The surface this binder covers, on an XRE family transcriptional regulator, runs from the target's N-terminus along a helical stretch of mixed hydrophobic and charged side chains, and takes in the end of a later helix. The binder is a helical miniprotein of 92 residues.

Target sequence: MKTLDSFVEEYERIQPEMDVIRAIVDARISQNLTQKQLAERTGINQADISKLENGTRNPSLNLLKRLAEGMGMVLKIEFVPKAKV

Starting binder: SEEEEFKAFAQRAGYYLAYLIAKGEAEKAIELAEALYEFSEERRRMVYRALKSHLRYLLLAKGRGSPEEVERQVDRAVRAVEARVERVARAQ

Folding the sequences together gives this model.
Amino acid sequence: MKTLDSFVEEYERIQPEMDVIRAIVDARISQNLTQKQLAERTGINQADISKLENGTRNPSLNLLKRLAEGMGMVLKIEFVPKAKV
Amino acid sequence: SEEEEFKAFAQRAGYYLAYLIAKGEAEKAIELAEALYEFSEERRRMVYRALKSHLRYLLLAKGRGSPEEVERQVDRAVRAVEARVERVARAQ
Repeated sequence: MKTLDSFVEEYERIQPEMDVIRAIVDARISQNLTQKQLAERTGINQADISKLENGTRNPSLNLLKRLAEGMGMVLKIEFVPKAKV
Repeated sequence: SEEEEFKAFAQRAGYYLAYLIAKGEAEKAIELAEALYEFSEERRRMVYRALKSHLRYLLLAKGRGSPEEVERQVDRAVRAVEARVERVARAQ
């Protein structure tokens, strides 16, 4: 049986990947683009966009830059200190 | 407050479960969800509502299938999670 601590540890380990994927999906939807339309704009295969948004592929920095350009958006990355309290 | 902290947890937990299900790892999501048995039914419902909302969003974003097909997939997945947690809770 899985414990709550085990659940939280697994969640925290993959949180950055989940956050990146959610940001990509949110950005695409905000621009009113289907996966097919984004594929056409970027030259990236639609199946690869689907796999990326599904979490079966880890995007490279270059891929993120291509996605941002195709969506007409700016890519910004931050490192935020962990909360002390 | 404690209630605000649990609401935040419920959203994150629900999203994580939705993420796993959407990527095709539903059994892993169900196994992890077993840990929810220790929460009250009210708190478990908060997680299930978050899971339902996030999963619907992720599946609709894929653009495959009608809204009706997406809703059926969401309902099936959420019921499977609920059933597993209920089964574990009763076994205590």

Every structure and binding effect here is computed, and however plausible, none has been measured. Each round edits the working design, meaning the best so far. Residues belong to the binder unless marked as the target's.

## Round 1: Arg12→Phe and Gln92→Glu

Arg12, in helix 1, rests against target Tyr11, while the terminal Gln92 grazes target Met1. The edited binder comes out far behind in the prediction. It has no reliable placement on the target, so there are no contacts to explain the loss or to implicate either edit.

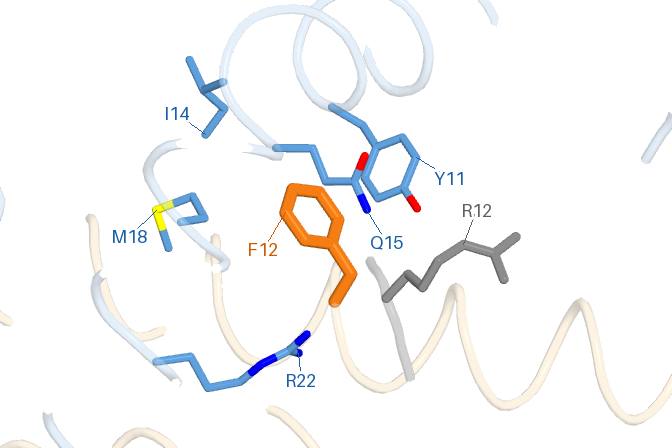
Arg12→Phe near target Tyr11 and Arg22, with the old side chain gray, the new one orange and target residues blue. Only one of the repeated predictions is pictured each time, with dashes for its possible hydrogen bonds; only those that persist from model to model count as bonds in the text.

## Round 2: Tyr15→Lys and Tyr57→Gln

Tyr15 lies against target Met18 and Arg22. Tyr57, in helix 3, touches target Arg22 and Val25 and hydrogen-bonds to target Asp26. In the prediction this pair falls far behind, with no convincing bound arrangement. Losing both rings probably strips away packing, and the lysine may also repel target Arg22.

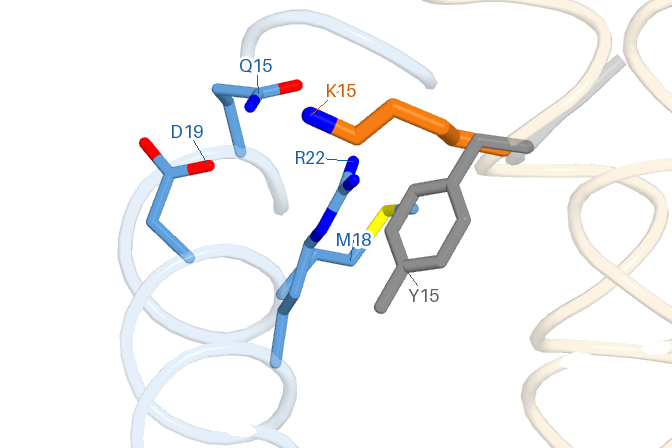
Tyr15→Lys beside target Met18, Asp19 and Arg22.

## Round 3: Arg12→Glu

This edit reverses the charge of the side chain resting on target Tyr11. It comes out ahead in the prediction and joins the working design.

Glu12 keeps that contact, adds a hydrogen bond to the same tyrosine and forms a salt bridge with target Arg22. These gains appear to outweigh the nearby negative charge of target Asp19 and some packing lost at Tyr19 and Ala35.

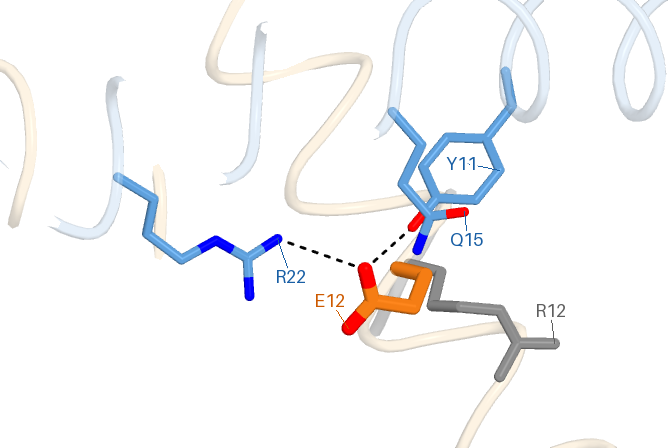
Arg12→Glu with target Tyr11, Gln15 and Arg22.

## Round 4: Tyr19→Trp and Lys62→Leu

Tyr19, in helix 1, touches target Met18 and Ile21, and Lys62, in helix 3, hydrogen-bonds to target Asn54. The prediction puts the pair far ahead, and both edits are carried forward.

Trp19 lies on target Ile14 and Met18, a greasy patch that plausibly suits its larger ring. Leu62 leans against target Glu53, while Arg64 takes over the hydrogen bond to target Asn54. Glu34 also gains a bond to the backbone of target Lys2. The credit cannot be divided between the edits.

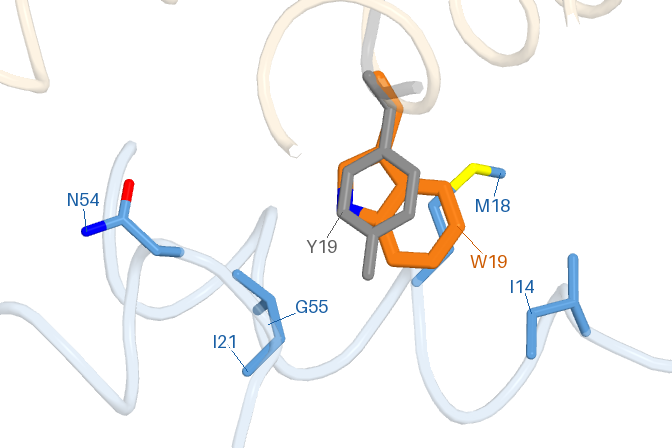
Tyr19→Trp among target Ile14, Met18 and Ile21.

## Round 5: Tyr16→Ile and Leu62→Tyr

From helix 1, Tyr16 reaches target Phe7, Glu10, Tyr11, Ile14 and Met18. Leu62 meets target Glu53. This variant comes out far behind in the prediction.

Ile16 no longer reaches target Glu10, and Phe9 and Leu17 lose packing too. Tyr62 keeps its neighbour and adds a hydrogen bond to that residue's backbone. A short, branched side chain may fill the space at 16 poorly, though either edit could contribute.

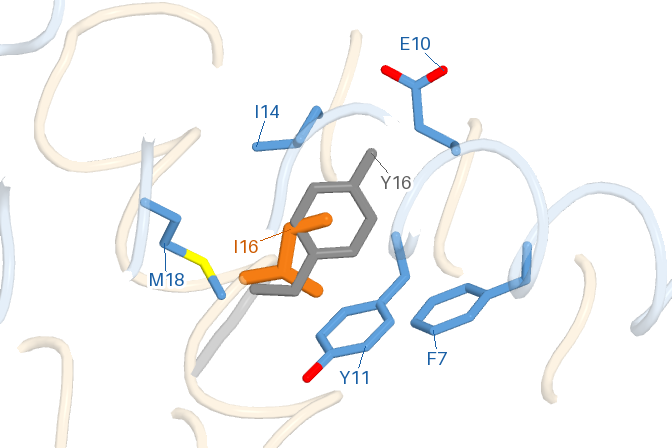
Tyr16→Ile amid target Phe7, Glu10, Tyr11, Ile14 and Met18.

## Round 6: Leu17→Phe

Leu17, also in helix 1, sits against target Phe7. The edit comes out about level in the prediction, so leucine stays. Phe17 meets the same ring, while Glu12 and Tyr16 each give up some packing. The extra bulk seems to find nothing more to hold.

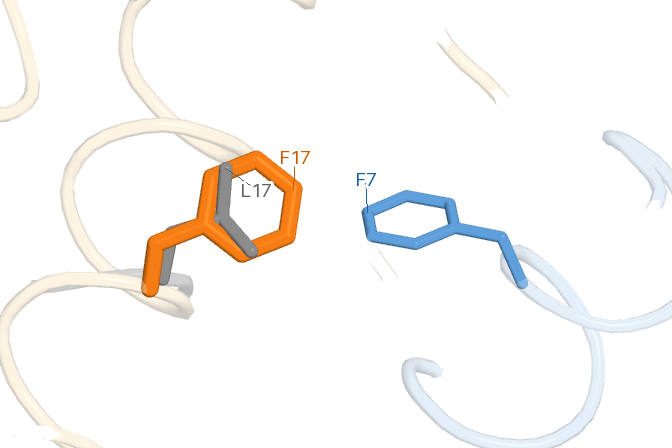
Leu17→Phe next to target Phe7.

## Round 7: Tyr15→Gln and Ala35→Tyr

Tyr15 covers target Met18 and Arg22, and little Ala35, in helix 2, touches target Thr3. Together the edits land far behind in the prediction, and no trustworthy complex emerges. Removing the ring at 15 could cost packing, or the tyrosine at 35 could fit badly, but this round cannot say which.

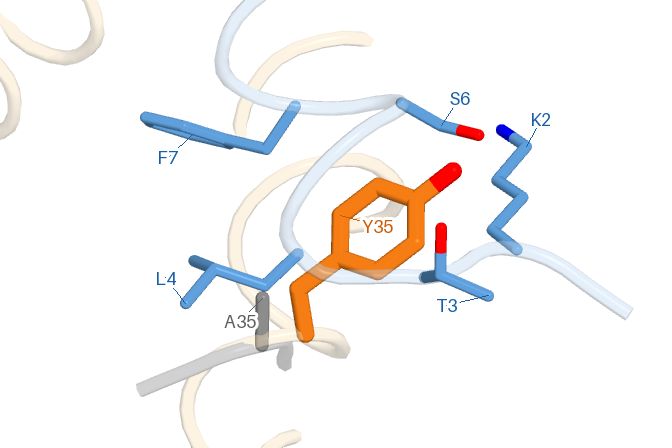
Ala35→Tyr near target Thr3, Leu4 and Phe7.

## Round 8: Tyr16→Gln and Tyr57→Arg

Tyr16 occupies the patch between target Phe7 and Met18. Tyr57 now contacts target Val25 and Ile29 and still bonds to target Asp26. The result is far behind in the prediction.

The binder shifts on the target. Gln16 hydrogen-bonds to target Gln15 and Arg22, Arg57 only brushes target Ile29, and Glu12 loses its hydrogen bond and salt bridge. The new polar contacts apparently cannot replace the packing of the two rings.

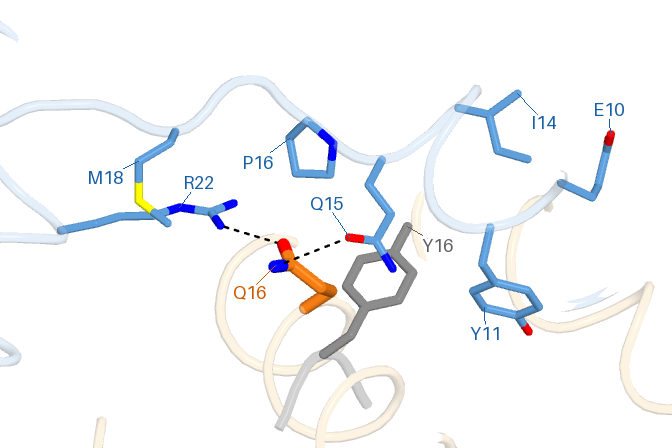
Tyr16→Gln with target Tyr11, Gln15 and Arg22.

## Round 9: Tyr16→Phe and Ala35→Phe

The first edit takes the hydroxyl off the ring lying between target Phe7 and Met18. The second enlarges the alanine beside target Thr3. The pair comes out ahead in the prediction, and both enter the working design.

Phe16 keeps all the tyrosine's neighbours. Phe35 spreads over target Thr3, Leu4 and Phe7, and its backbone hydrogen-bonds to that of target Lys2, although Phe39 lets go of target Leu4. Broader hydrophobic cover at 35 is a plausible reason, as is an easier-to-bury ring at 16, but neither edit is tested alone.

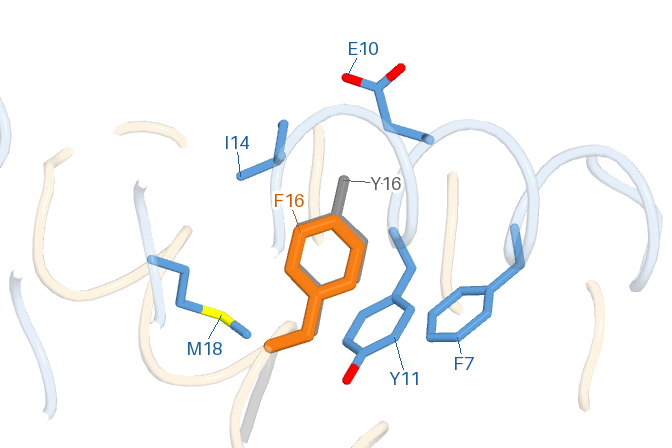
Tyr16→Phe surrounded by target Phe7, Tyr11, Ile14 and Met18.

## Round 10: Phe35→Met

Phe35 spans target Thr3, Leu4 and Phe7. With methionine there, the prediction is roughly unchanged, and phenylalanine is kept. Met35 reaches the same residues and preserves the backbone hydrogen bond, suggesting that a sizeable nonpolar side chain serves here whether or not it is aromatic.

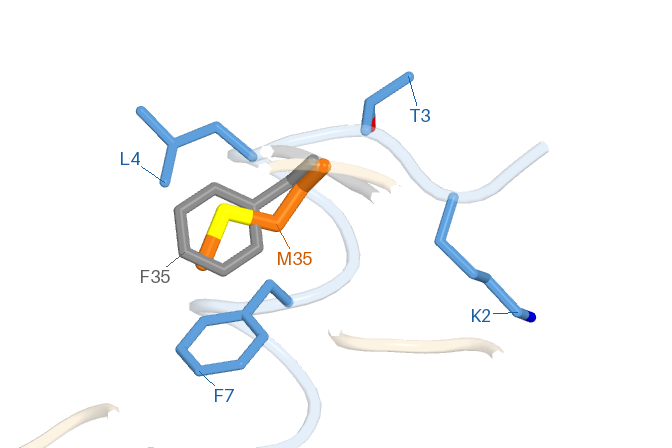
Phe35→Met alongside target Lys2, Thr3, Leu4 and Phe7.

## Round 11: Gln92→Leu

The binder's last residue now rests on target Met1. Changing it comes out about even in the prediction, and Gln92 remains. Leu92 makes the same contact, and a chain end may be too mobile to profit from being greasier.

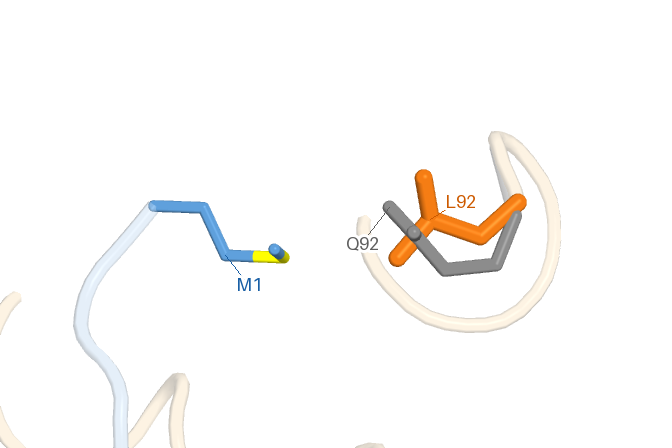
Gln92→Leu beside target Met1.

## Round 12: Tyr15→Thr and Glu34→Arg

Tyr15 contacts target Met18 and Arg22. Glu34, in helix 2, lies along target Met1 and Lys2 and bonds to the latter's backbone. The prediction leaves this variant far behind.

Thr15 misses target Met18, Arg34 merely skims target Thr3, and Glu12 loses its salt bridge. Both sites probably suffer, since threonine lacks the ring's reach and arginine cannot accept a hydrogen bond as glutamate does.

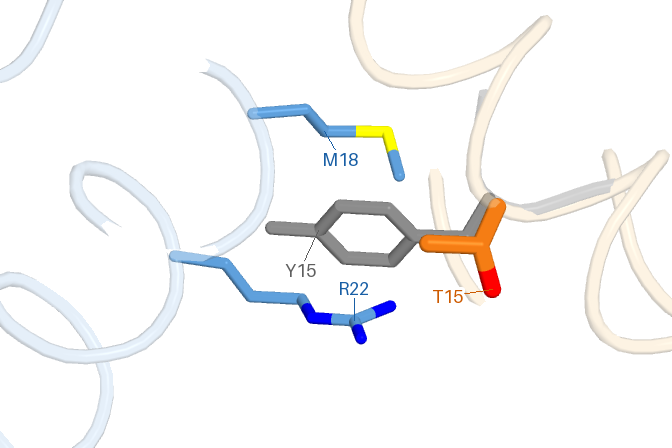
Tyr15→Thr facing target Met18 and Arg22.

## Round 13: Leu32→Asp

Leu32, in helix 2, touches target Phe7 and Glu10. Aspartate comes out about level in the prediction and is not adopted. Asp32 still meets target Phe7 and forms a salt bridge with target Lys2, but it also sits near the negative target Glu10. Attraction and repulsion may roughly cancel.

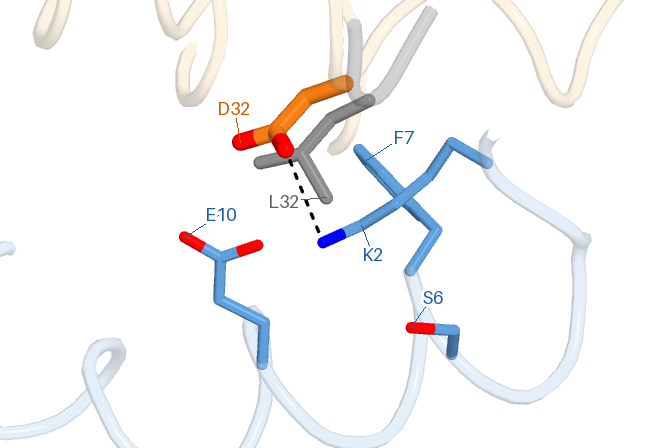
Leu32→Asp near target Lys2, Phe7 and Glu10.

## Round 14: Tyr15→Gln and Val88→Met

Tyr15 lies across target Met18 and Arg22, while Val88, in helix 4, touches target Met1. These edits come out behind in the prediction.

Gln15 hydrogen-bonds to target Arg22 but leaves target Met18, and the Glu12 salt bridge disappears. Met88 finds no lasting contact. The changes around 15 resemble those with threonine, hinting that the ring helps organize this patch, though the edit at 88 may share the cost.

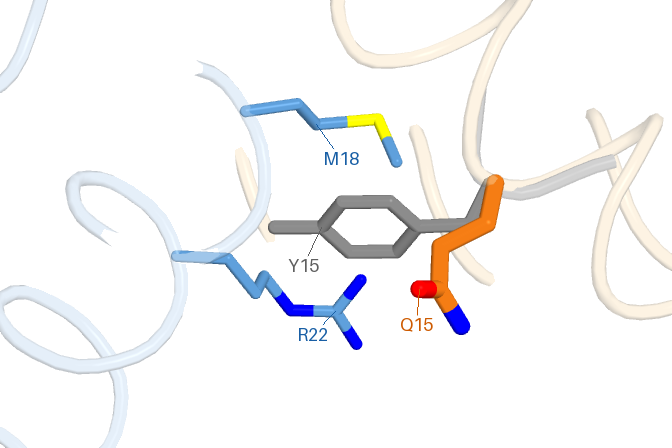
Tyr15→Gln with target Met18 and Arg22.

## Round 15: Glu12→Trp

Glu12 hydrogen-bonds to target Tyr11 and pairs with target Arg22. In the prediction, tryptophan comes out behind. Trp12 presses against target Phe7 and Tyr11, but both polar links are gone, and Tyr57 slips off target Val25. Matching charge and hydrogen bonding seem to be worth more here than added bulk.

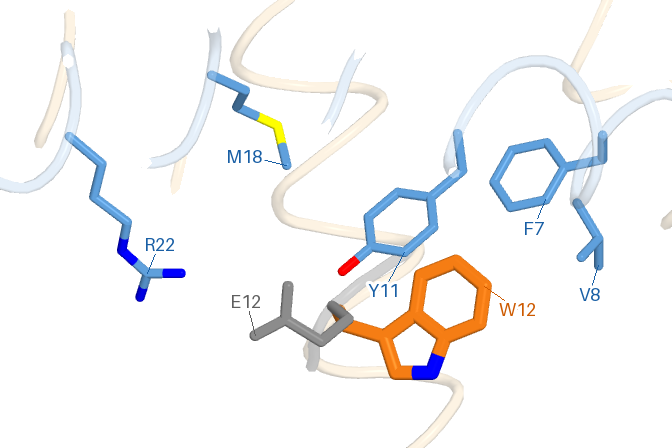
Glu12→Trp among target Phe7, Tyr11 and Arg22.

## Round 16: Phe16→Ile and Lys23→Arg

Phe16 fills the patch from target Phe7 to Met18, and Lys23, late in helix 1, makes only glancing contact with target Asn54 and Gly55. The pair finishes behind in the prediction.

Arg23 gains a salt bridge to target Glu17 and a hydrogen bond to the backbone of target Gly55. Ile16 again misses target Glu10, and Leu17 again parts from target Phe7. The arginine's new bonds may only partly repay the loss of the ring.

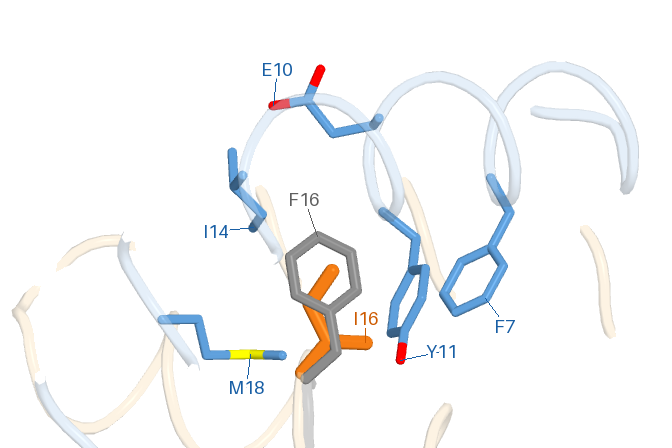
Phe16→Ile amid target Phe7, Glu10, Tyr11 and Ile14.

## Round 17: Ala13→Glu and Phe16→Ser

Both helix 1 residues touch target Phe7, and Phe16 extends across to target Met18. The variant comes out far behind in the prediction, with no dependable binding position. Serine probably leaves the hydrophobic patch unfilled, while glutamate may push a charge into a space suited to a methyl group.

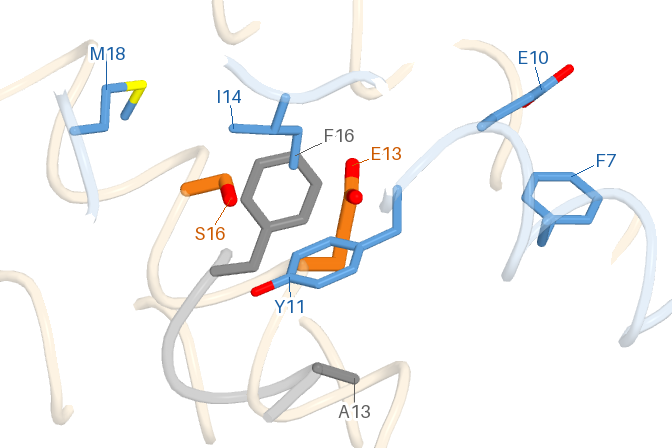
Phe16→Ser and Ala13→Glu near target Phe7, Glu10 and Tyr11.

## Round 18: Phe16→Lys and Ala61→Trp

Phe16 sits among target Phe7, Tyr11 and their neighbours. Ala61, in helix 3, touches target Ile29 and hydrogen-bonds through its backbone to target Arg28. The prediction places the pair far behind and cannot settle on a complex. Burying a charge at 16 and crowding the target at 61 are both plausible causes.

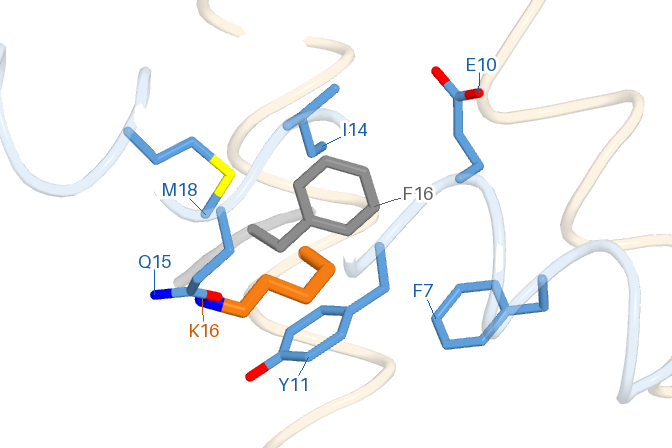
Phe16→Lys with target Phe7, Glu10, Tyr11 and Met18.

## Round 19: Glu34→Phe and Ala61→Gln

Glu34 holds target Met1 and Lys2, and Ala61 meets target Arg28 and Ile29. This combination comes out far behind in the prediction.

Phe34 retains only target Met1, giving up the hydrogen bond to the backbone of target Lys2, and Gln92 loses its contact. Gln61 keeps the alanine's interactions. That points tentatively to position 34, though the contacts alone do not explain so large a drop.

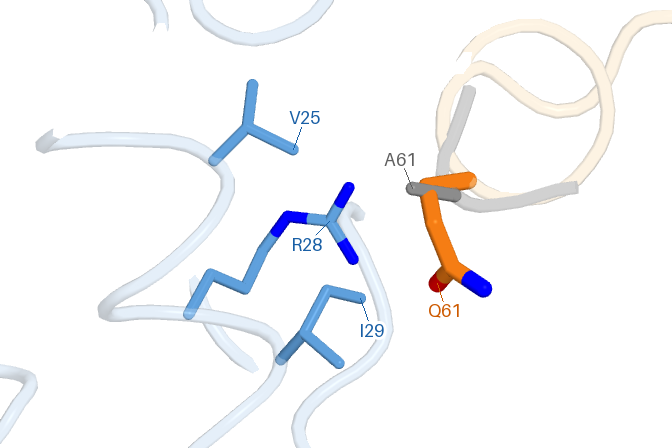
Ala61→Gln beside target Val25, Arg28 and Ile29.

## What this target wants

The best design overall is the one from round 9, carrying Arg12→Glu, Tyr16→Phe, Tyr19→Trp, Ala35→Phe and Lys62→Leu. It comes out far ahead of the start in the prediction, with a confidently modelled interface.

Final binder: SEEEEFKAFAQEAGYFLAWLIAKGEAEKAIELAEFLYEFSEERRRMVYRALKSHLRYLLLALGRGSPEEVERQVDRAVRAVEARVERVARAQ

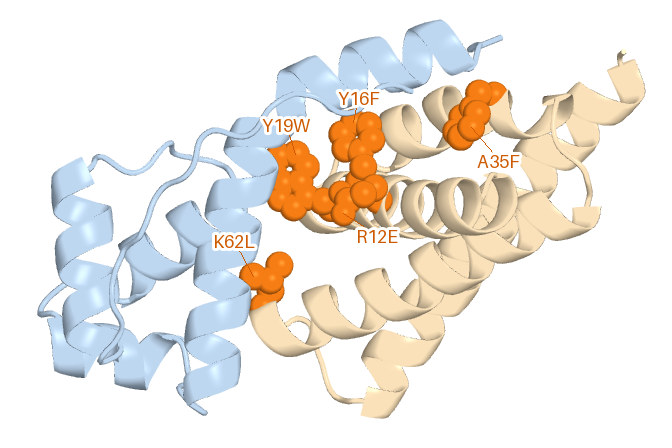
The whole final complex, with the target pale blue, the binder pale orange and side chains that differ from the start as orange spheres.

The predictions favor an aromatic face on helix 1. Phe16 sits at its centre, among target Phe7, Tyr11, Ile14 and Met18, flanked by Tyr15 and Trp19. Position 12 does best with glutamate, which can engage target Tyr11 and Arg22, and this preference is supported by single edits.

On helix 2, they favor a large nonpolar residue at 35, either phenylalanine or methionine, and a hydrogen-bond acceptor such as Glu34 facing the target's N-terminal backbone. On helix 3, the favored combination is Tyr57 for packing and a bond to target Asp26, a small Ala61, and Leu62. Positions 17, 32 and 92 tolerate the replacements tried without gaining from them.

The main thing to avoid is trading the rings at 15, 16 or 57 for smaller or charged side chains, even when new hydrogen bonds appear. Charge at 13, bulk at 61 and loss of Glu34 also accompany poorer predicted binding. All of these warnings come from paired edits, so they are firmest at 15 and 16, where the pattern repeats with the widest range of partners.